Mutating a minibinder against an Smr domain-containing protein

The starting design is a helical minibinder of 85 residues, set against an Smr domain-containing protein from Caenorhabditis. Structures and binding effects here are all model predictions, and experiments might show something different.

Target sequence: MPSALHVKRAPRGVPKAQRETVVKNPKFVAMEKDQLMEMSNLFAQRNKSRGEQRDKIQKAINLKVASWNDNVLLGKTKFDLHGMTPDAAVDFVLEKIKKKGNYGELTLITYREKHSTRGIPRIKMMLVDKFTGRSRCSIKEEVGNPGRLVLNLW

Starting design: MSEEFFNSPENKEYLEEIKQRFIKLMPRIKGPDFDKELDALVEEFVDKASEGLGLSDEEREELLNEAANRLVDEALAEKIEEANR

Computed backbone of the complex, before any changes:
């Protein structure tokens, strides 16, 4: 793995968000396992591909993440963006703002990316860049959870 | 070990200097050299801050990874705070 310099874990001793987790529905757990396996396979296929084929696989990844949000999580205000390209993640959020209207609170789950050289959170960086300075908009880290951004629109 | 390293007042001040240089790099996140320049900043910090400590390769790698995470997290927090002022 080219990620010899990666740090995998968030700051130690901060499991607050972990403690809010209730026992998940077994059907959802099974679906989540399938999603993770399928995503892992797609990442592997993409990493072995170049050029146009790599782009096609990445588009499939982006669509699969979007479908997970729309059809399984059924989220209107919470979105799991892991696996998307940073540009696709920004476009996805913009589309949700447009469809929902430009008001309210959105939670954007970005996770620290395991596929970058040092775990650089590129989706998070791009979202902050896109939404800081935008009128009637603020973006912040969720208190106690740096892997989640809270976007407020008014 | 790494907590003591990063909690040193001298190292905190030095990391702040490195952070300011990284903030100037952030607008070029899509550029081809972004990762290399970030790595260079992190290596500069760790190598200077750990001078004379006789770190093993493993210890150096741990500090590099933690420094990168702290640097990016702190720079993003500063950008967010600035935008919400």

The binder's fourth helix runs along the target, laying Val72, Leu76, Lys79 and Ile80 over a mostly nonpolar strip formed by target Pro121, Lys124, Met125 and Val128. Binder Phe22, Met26 and the loop residue Ile29 close around target Met125. Nearby, acidic binder side chains pair with target Arg112, Arg118 and Arg122. Each round mutates the running best, initially this design.

Round one changes Glu43 to Gln and Asn65 to Gly. Glu43, in helix three, pairs with target Arg118, which Asn65 in helix four only grazes. The predicted outcome is a wash, and the starting design stays. Gln43 makes no lasting contact and Gly65 remains marginal, so that salt bridge looks dispensable.

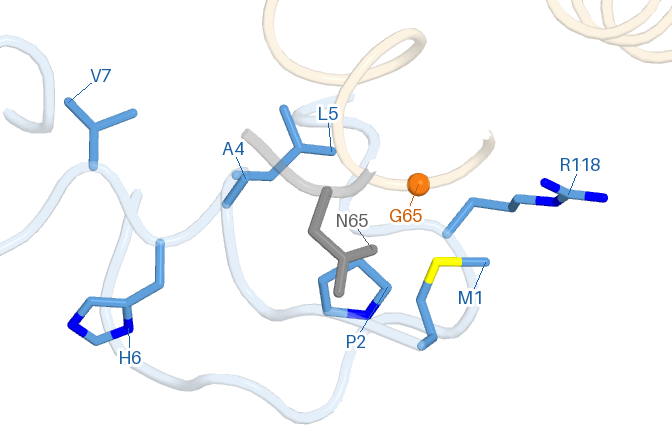
Asn65 to Gly near target Arg118, with the old side chain gray, the new one orange and target residues blue. The close-ups each come from a single predicted structure, whose polar contacts are dashed; the text goes by what most predictions agree on, which may be fewer bonds.

Round two changes Ala75 to Gly, at a helix-four position with no stable target contact. Once it is in the sequence, predicted affinity is higher, and Gly75 is carried forward. The glycine makes no lasting contact either, so the contacts do not explain the gain.

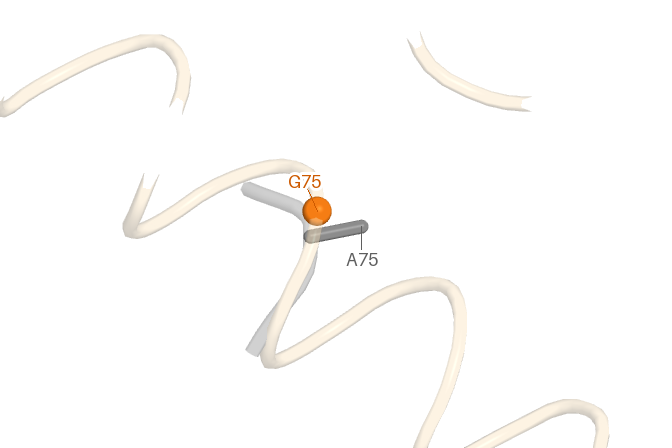
Ala75 to Gly, with no target residue close enough to draw.

Round three changes Ile29 to Phe and Asn65 to Val. Ile29 rests on target Met125, Met126 and Asp129, and Asn65 now hydrogen-bonds to target Arg118. With both introduced, computed affinity falls, and neither is kept. Val65 leans on the arginine but loses the bond. Phe29 keeps its neighbors, yet binder Phe22, Met26 and Val72 all leave target Met125, perhaps displaced by the ring.

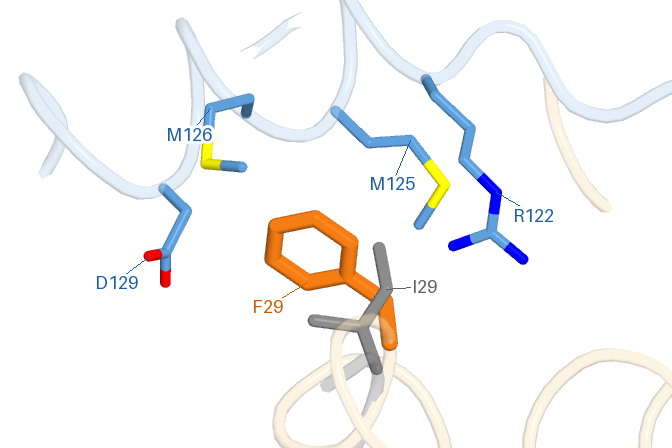
Ile29 to Phe by target Arg122, Met125, Met126 and Asp129, with the old binder overlaid on the new pose.

Round four changes that same Ile29 to Ser, and Leu38, which sits in helix three against target Ile120, to Val. The modelled complex is far less stable, and both are dropped. No reliable pose emerges, so the new contacts are unknown. Both mutations shrink nonpolar side chains, which may leave too little surface to seat the binder.

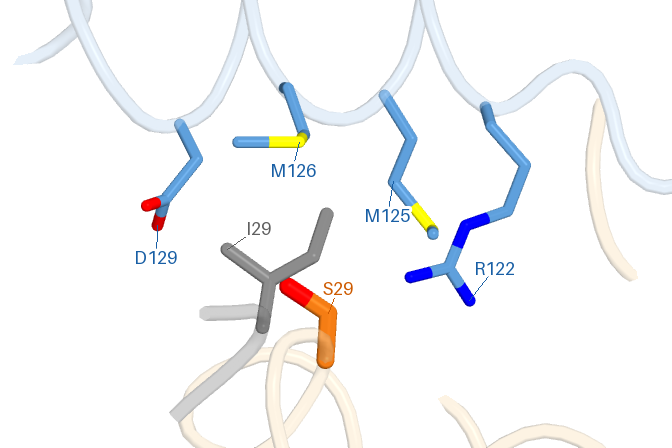
Ile29 to Ser near target Arg122, Met125, Met126 and Asp129.

Round five changes Lys79, lying against target Val128, to Glu. This is predicted to impair binding severely, and the lysine stays. Glu79 only brushes target Val128 and Thr132. The likely trouble is a negative charge beside the nonpolar valine and near target Asp129.

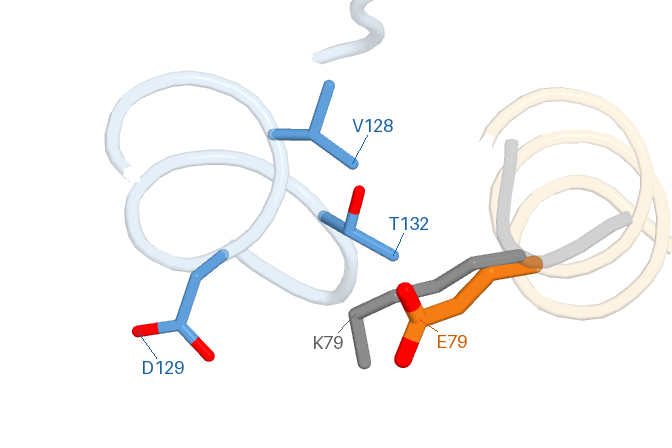
Lys79 to Glu beside target Val128, Asp129 and Thr132.

Round six changes Asn65 to Lys and Leu76 to Tyr. Asn65 bonds to target Arg118, while Leu76 sits centrally on target Lys124, Met125 and Val128. Against the running best, this binder shows a large loss of predicted affinity and is set aside. Lys65 hardly reaches the arginine, Tyr76 loses target Lys124, and binder Phe22 and Met26 come off target Met125. Tyrosine may be too bulky here, though the lysine could contribute.

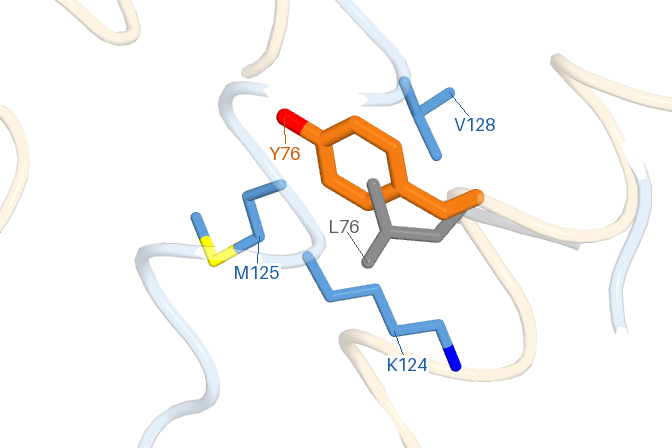
Leu76 to Tyr against target Lys124, Met125 and Val128.

Round seven changes the central Leu76 to Ile, and Asn69 to Lys. Asn69, also in helix four, hydrogen-bonds to target Arg112 and the backbone of target Arg118. The computed result is roughly a draw, so the running best stands. Lys69 holds no target contact, and Ile76 keeps target Lys124 and Met125 but loses Val128. The asparagine's bonds appear inessential, and a leucine-sized replacement seems tolerable at 76.

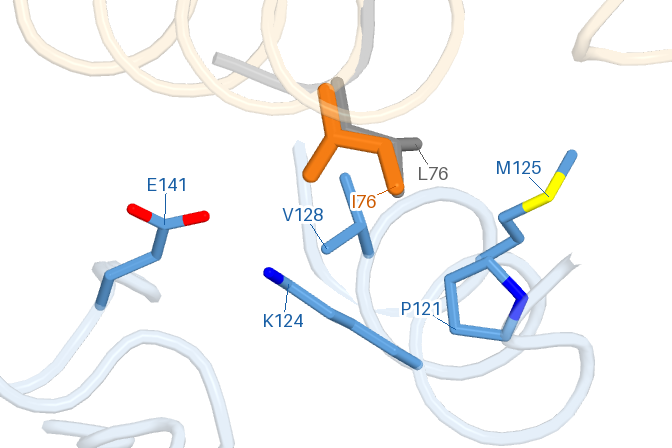
Leu76 to Ile among target Pro121, Lys124, Met125 and Val128.

Round eight changes Ala77, a helix-four residue with no persistent target contact, to Arg. Affinity is predicted to be higher, and Arg77 joins Gly75 in the running best. The long side chain reaches Glu141 on a target strand, and this new salt bridge plausibly accounts for the gain.

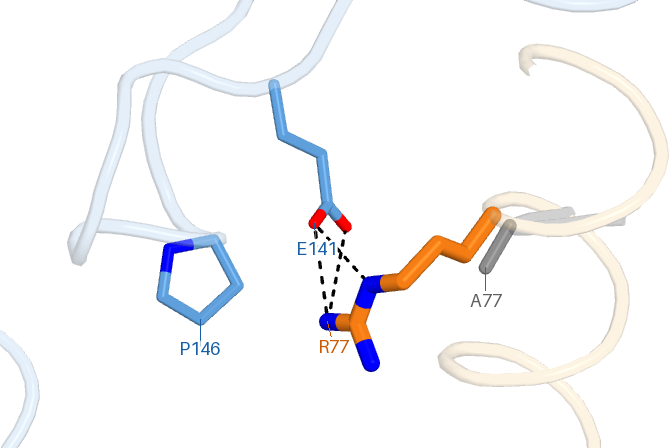
Arg replacing Ala77 near target Glu141 and Pro146.

Round nine changes Met1 to Ile and Asn69 to Asp. The terminal methionine has no regular target partner, and Asn69 bonds to the backbone of target Arg118. Modelled affinity falls sharply, and both are discarded. Ile1 also stays clear. Asp69 pairs with target Arg112, but the backbone bond goes, as do binder Asn65's bond to target Arg118 and binder Ala68's contact with target Ile120. The charge may unsettle packing along this loop, although it is not tested alone.

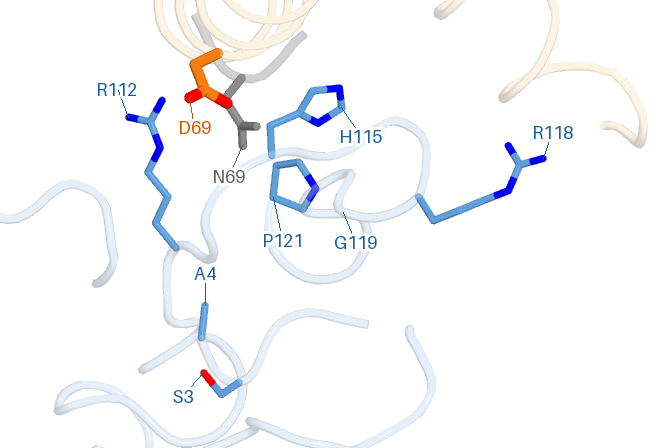
Asn69 to Asp near target Arg112, Arg118, Gly119 and Pro121.

Round ten changes Lys30 to Phe. This loop lysine pairs with target Asp87 and rests on target Met126. The complex is expected to be much less stable, so Lys30 remains. Phe30 touches target Pro86 and Met126, but the salt bridge is gone and binder Ile29 slips off Met126. An aromatic ring probably suits this partly acidic edge poorly.

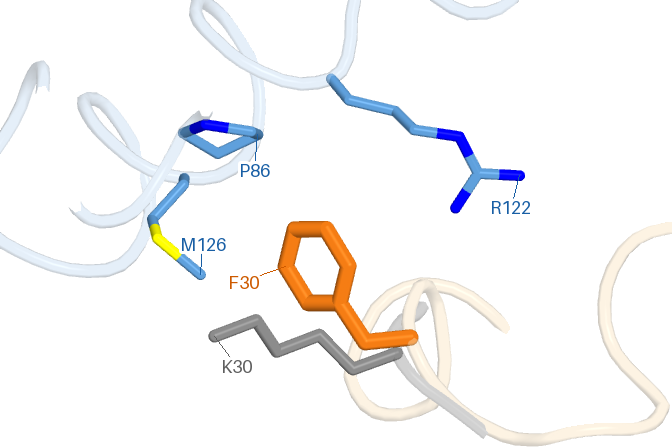
Lys30 to Phe by target Pro86, Arg122 and Met126, with the old binder overlaid on the new pose.

Round eleven changes Asn69 to Tyr and Lys79 to Ile, residues that meet the target's Arg118 backbone and Val128 respectively. The pair is predicted to improve binding, and both are carried forward. Tyr69 lies against target Arg112 and Pro121, good partners for an aromatic face, while Ile79 only skims target Val128 and Thr132. The ring is an appealing explanation, but neither mutation can be credited alone.

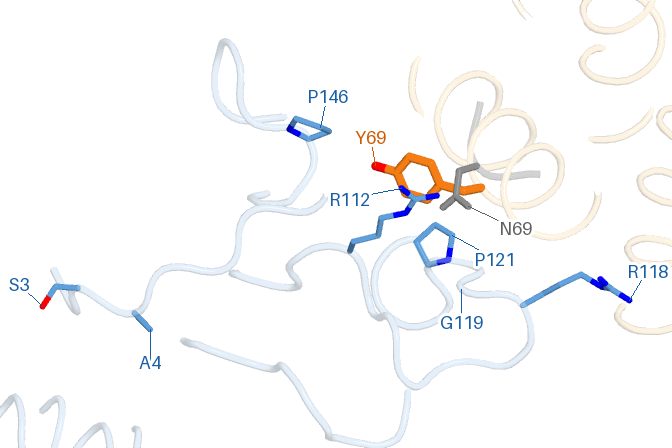
Asn69 to Tyr among target Arg112, Arg118, Gly119 and Pro121.

Round twelve changes Arg77 to Lys and Ile80 to Met. Arg77 pairs with target Glu141, close to the like-charged target Lys124, and Ile80 contacts target Val128 and Lys140. Computed affinity shows no real change, and neither is adopted. Lys77 touches the glutamate without a salt bridge, while Met80 additionally reaches target Ile139 and Leu149. The two effects may cancel.

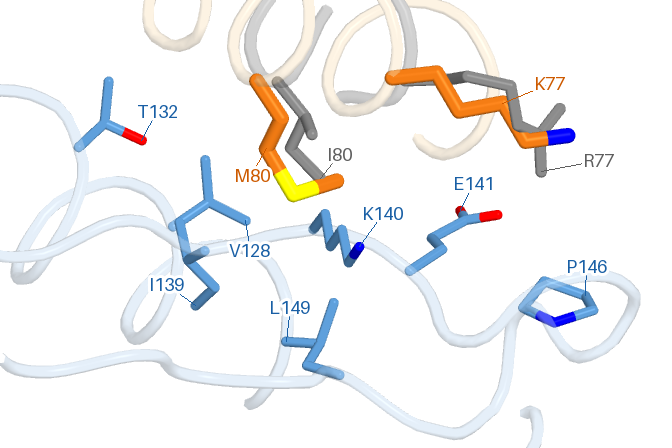
Ile80 to Met and Arg77 to Lys near target Val128, Ile139, Lys140, Glu141 and Leu149.

Round thirteen changes Asp39 to Glu and Asn84 to Leu. Asp39, in helix three, now just grazes target Arg118 and Ile120, and Asn84 bonds to the backbone of target Ile139. The predicted outcome is about even, leaving the running best in place. Glu39 gains a salt bridge to target Arg118, while Leu84 cannot make the side-chain hydrogen bond. Either these offset each other or both matter little.

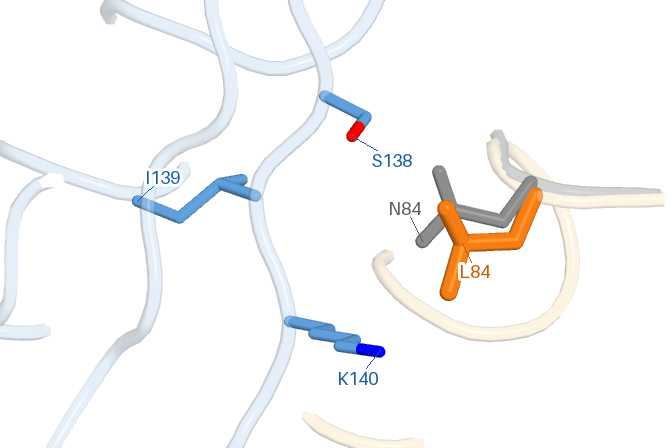
Asn84 to Leu beside target Ser138, Ile139 and Lys140.

Round fourteen changes Asn65, which touches and bonds to target Arg118, to Arg. Modelled affinity is essentially unchanged, and Asn65 stays. Arg65 still touches that arginine and bonds to the backbone of target Lys114. Target Arg118 swaps binder Glu61 for Asp39 and Glu43, suggesting that its partners are interchangeable.

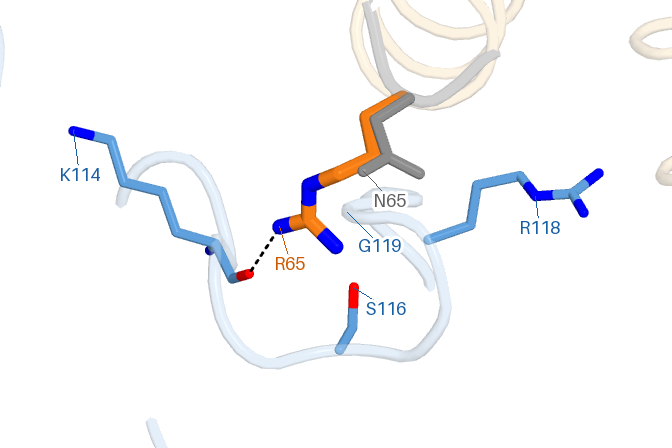
Asn65 to Arg near target Lys114, Ser116 and Arg118.

Round fifteen changes Glu66, a helix-four partner of target Arg112, to Ala. Predicted affinity holds steady, and the mutation is not retained. Ala66 loses the contact, so this ion pair probably adds little, as is common where water competes.

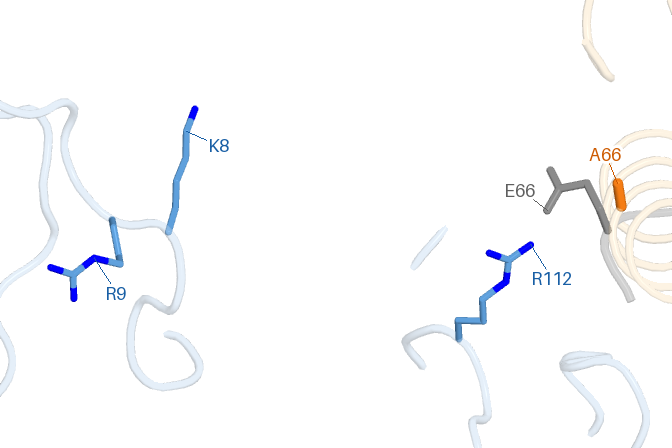
Glu66 to Ala near target Lys8, Arg9 and Arg112.

Round sixteen changes Lys30 to Trp and Ala83 to Leu. Lys30 now only brushes target Met126 and Asp129, and Ala83, late in helix four, rests on target Thr132. The computed complex is far less stable, and both are left out. Trp30 contacts target Asp87, Val90 and Met126 and bonds to Asp129, and Leu83 still meets Thr132. However, binder Asn65 and Asn84 lose their hydrogen bonds. Added bulk may shift the binder, echoing Phe30, though Leu83 could share the blame.

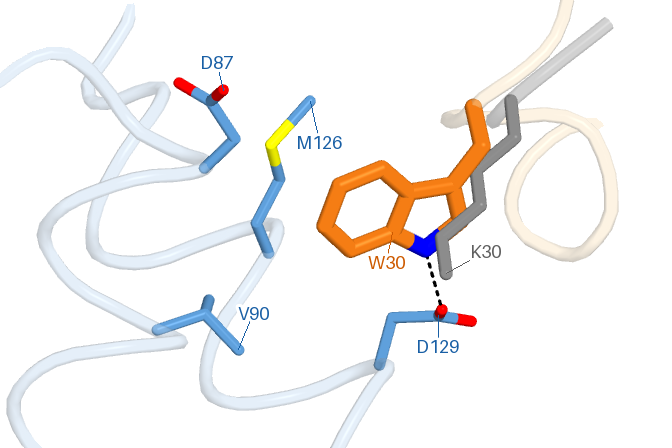
Lys30 to Trp among target Asp87, Val90, Met126 and Asp129.

The overall best comes from round eleven and carries Ala75 to Gly, Ala77 to Arg, Asn69 to Tyr and Lys79 to Ile. It is predicted to bind far better than the starting design, with a confidently modelled interface.

Final design: MSEEFFNSPENKEYLEEIKQRFIKLMPRIKGPDFDKELDALVEEFVDKASEGLGLSDEEREELLNEAAYRLVDEGLREIIEEANR

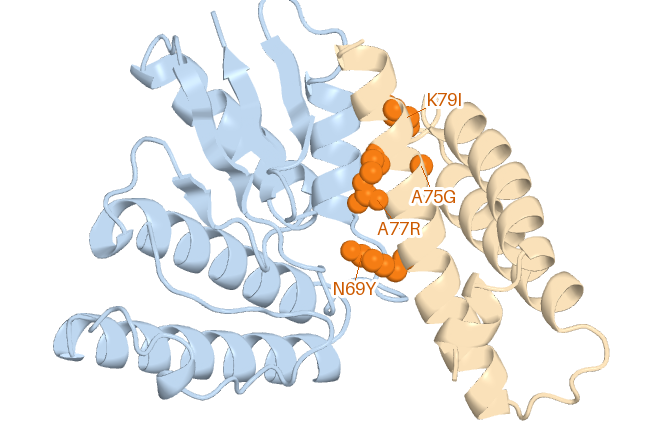
The final complex, with the target pale blue, the binder pale orange and the side chains that differ from the start as orange spheres.

The predictions favor a snug nonpolar cover over target Ile120, Pro121, Met125 and Val128, supplied by binder Phe22, Met26, Ile29, Phe34, Leu38, Val72, Leu76 and Ile80. Within it, they prefer medium aliphatic side chains at 29, 38 and 76. Around it, they favor arginine at 77 to reach target Glu141, tyrosine at 69 against target Arg112 and Pro121 together with isoleucine at 79, and, for unclear reasons, glycine at 75. Individual salt bridges to target Arg112 and Arg118 seem negotiable. The clearest things to avoid are glutamate at binder position 79 and an aromatic ring at 30. On weaker evidence from paired mutations, the predictions also disfavor rings at 29 and 76, shrinking 29 and 38 together, and aspartate at 69.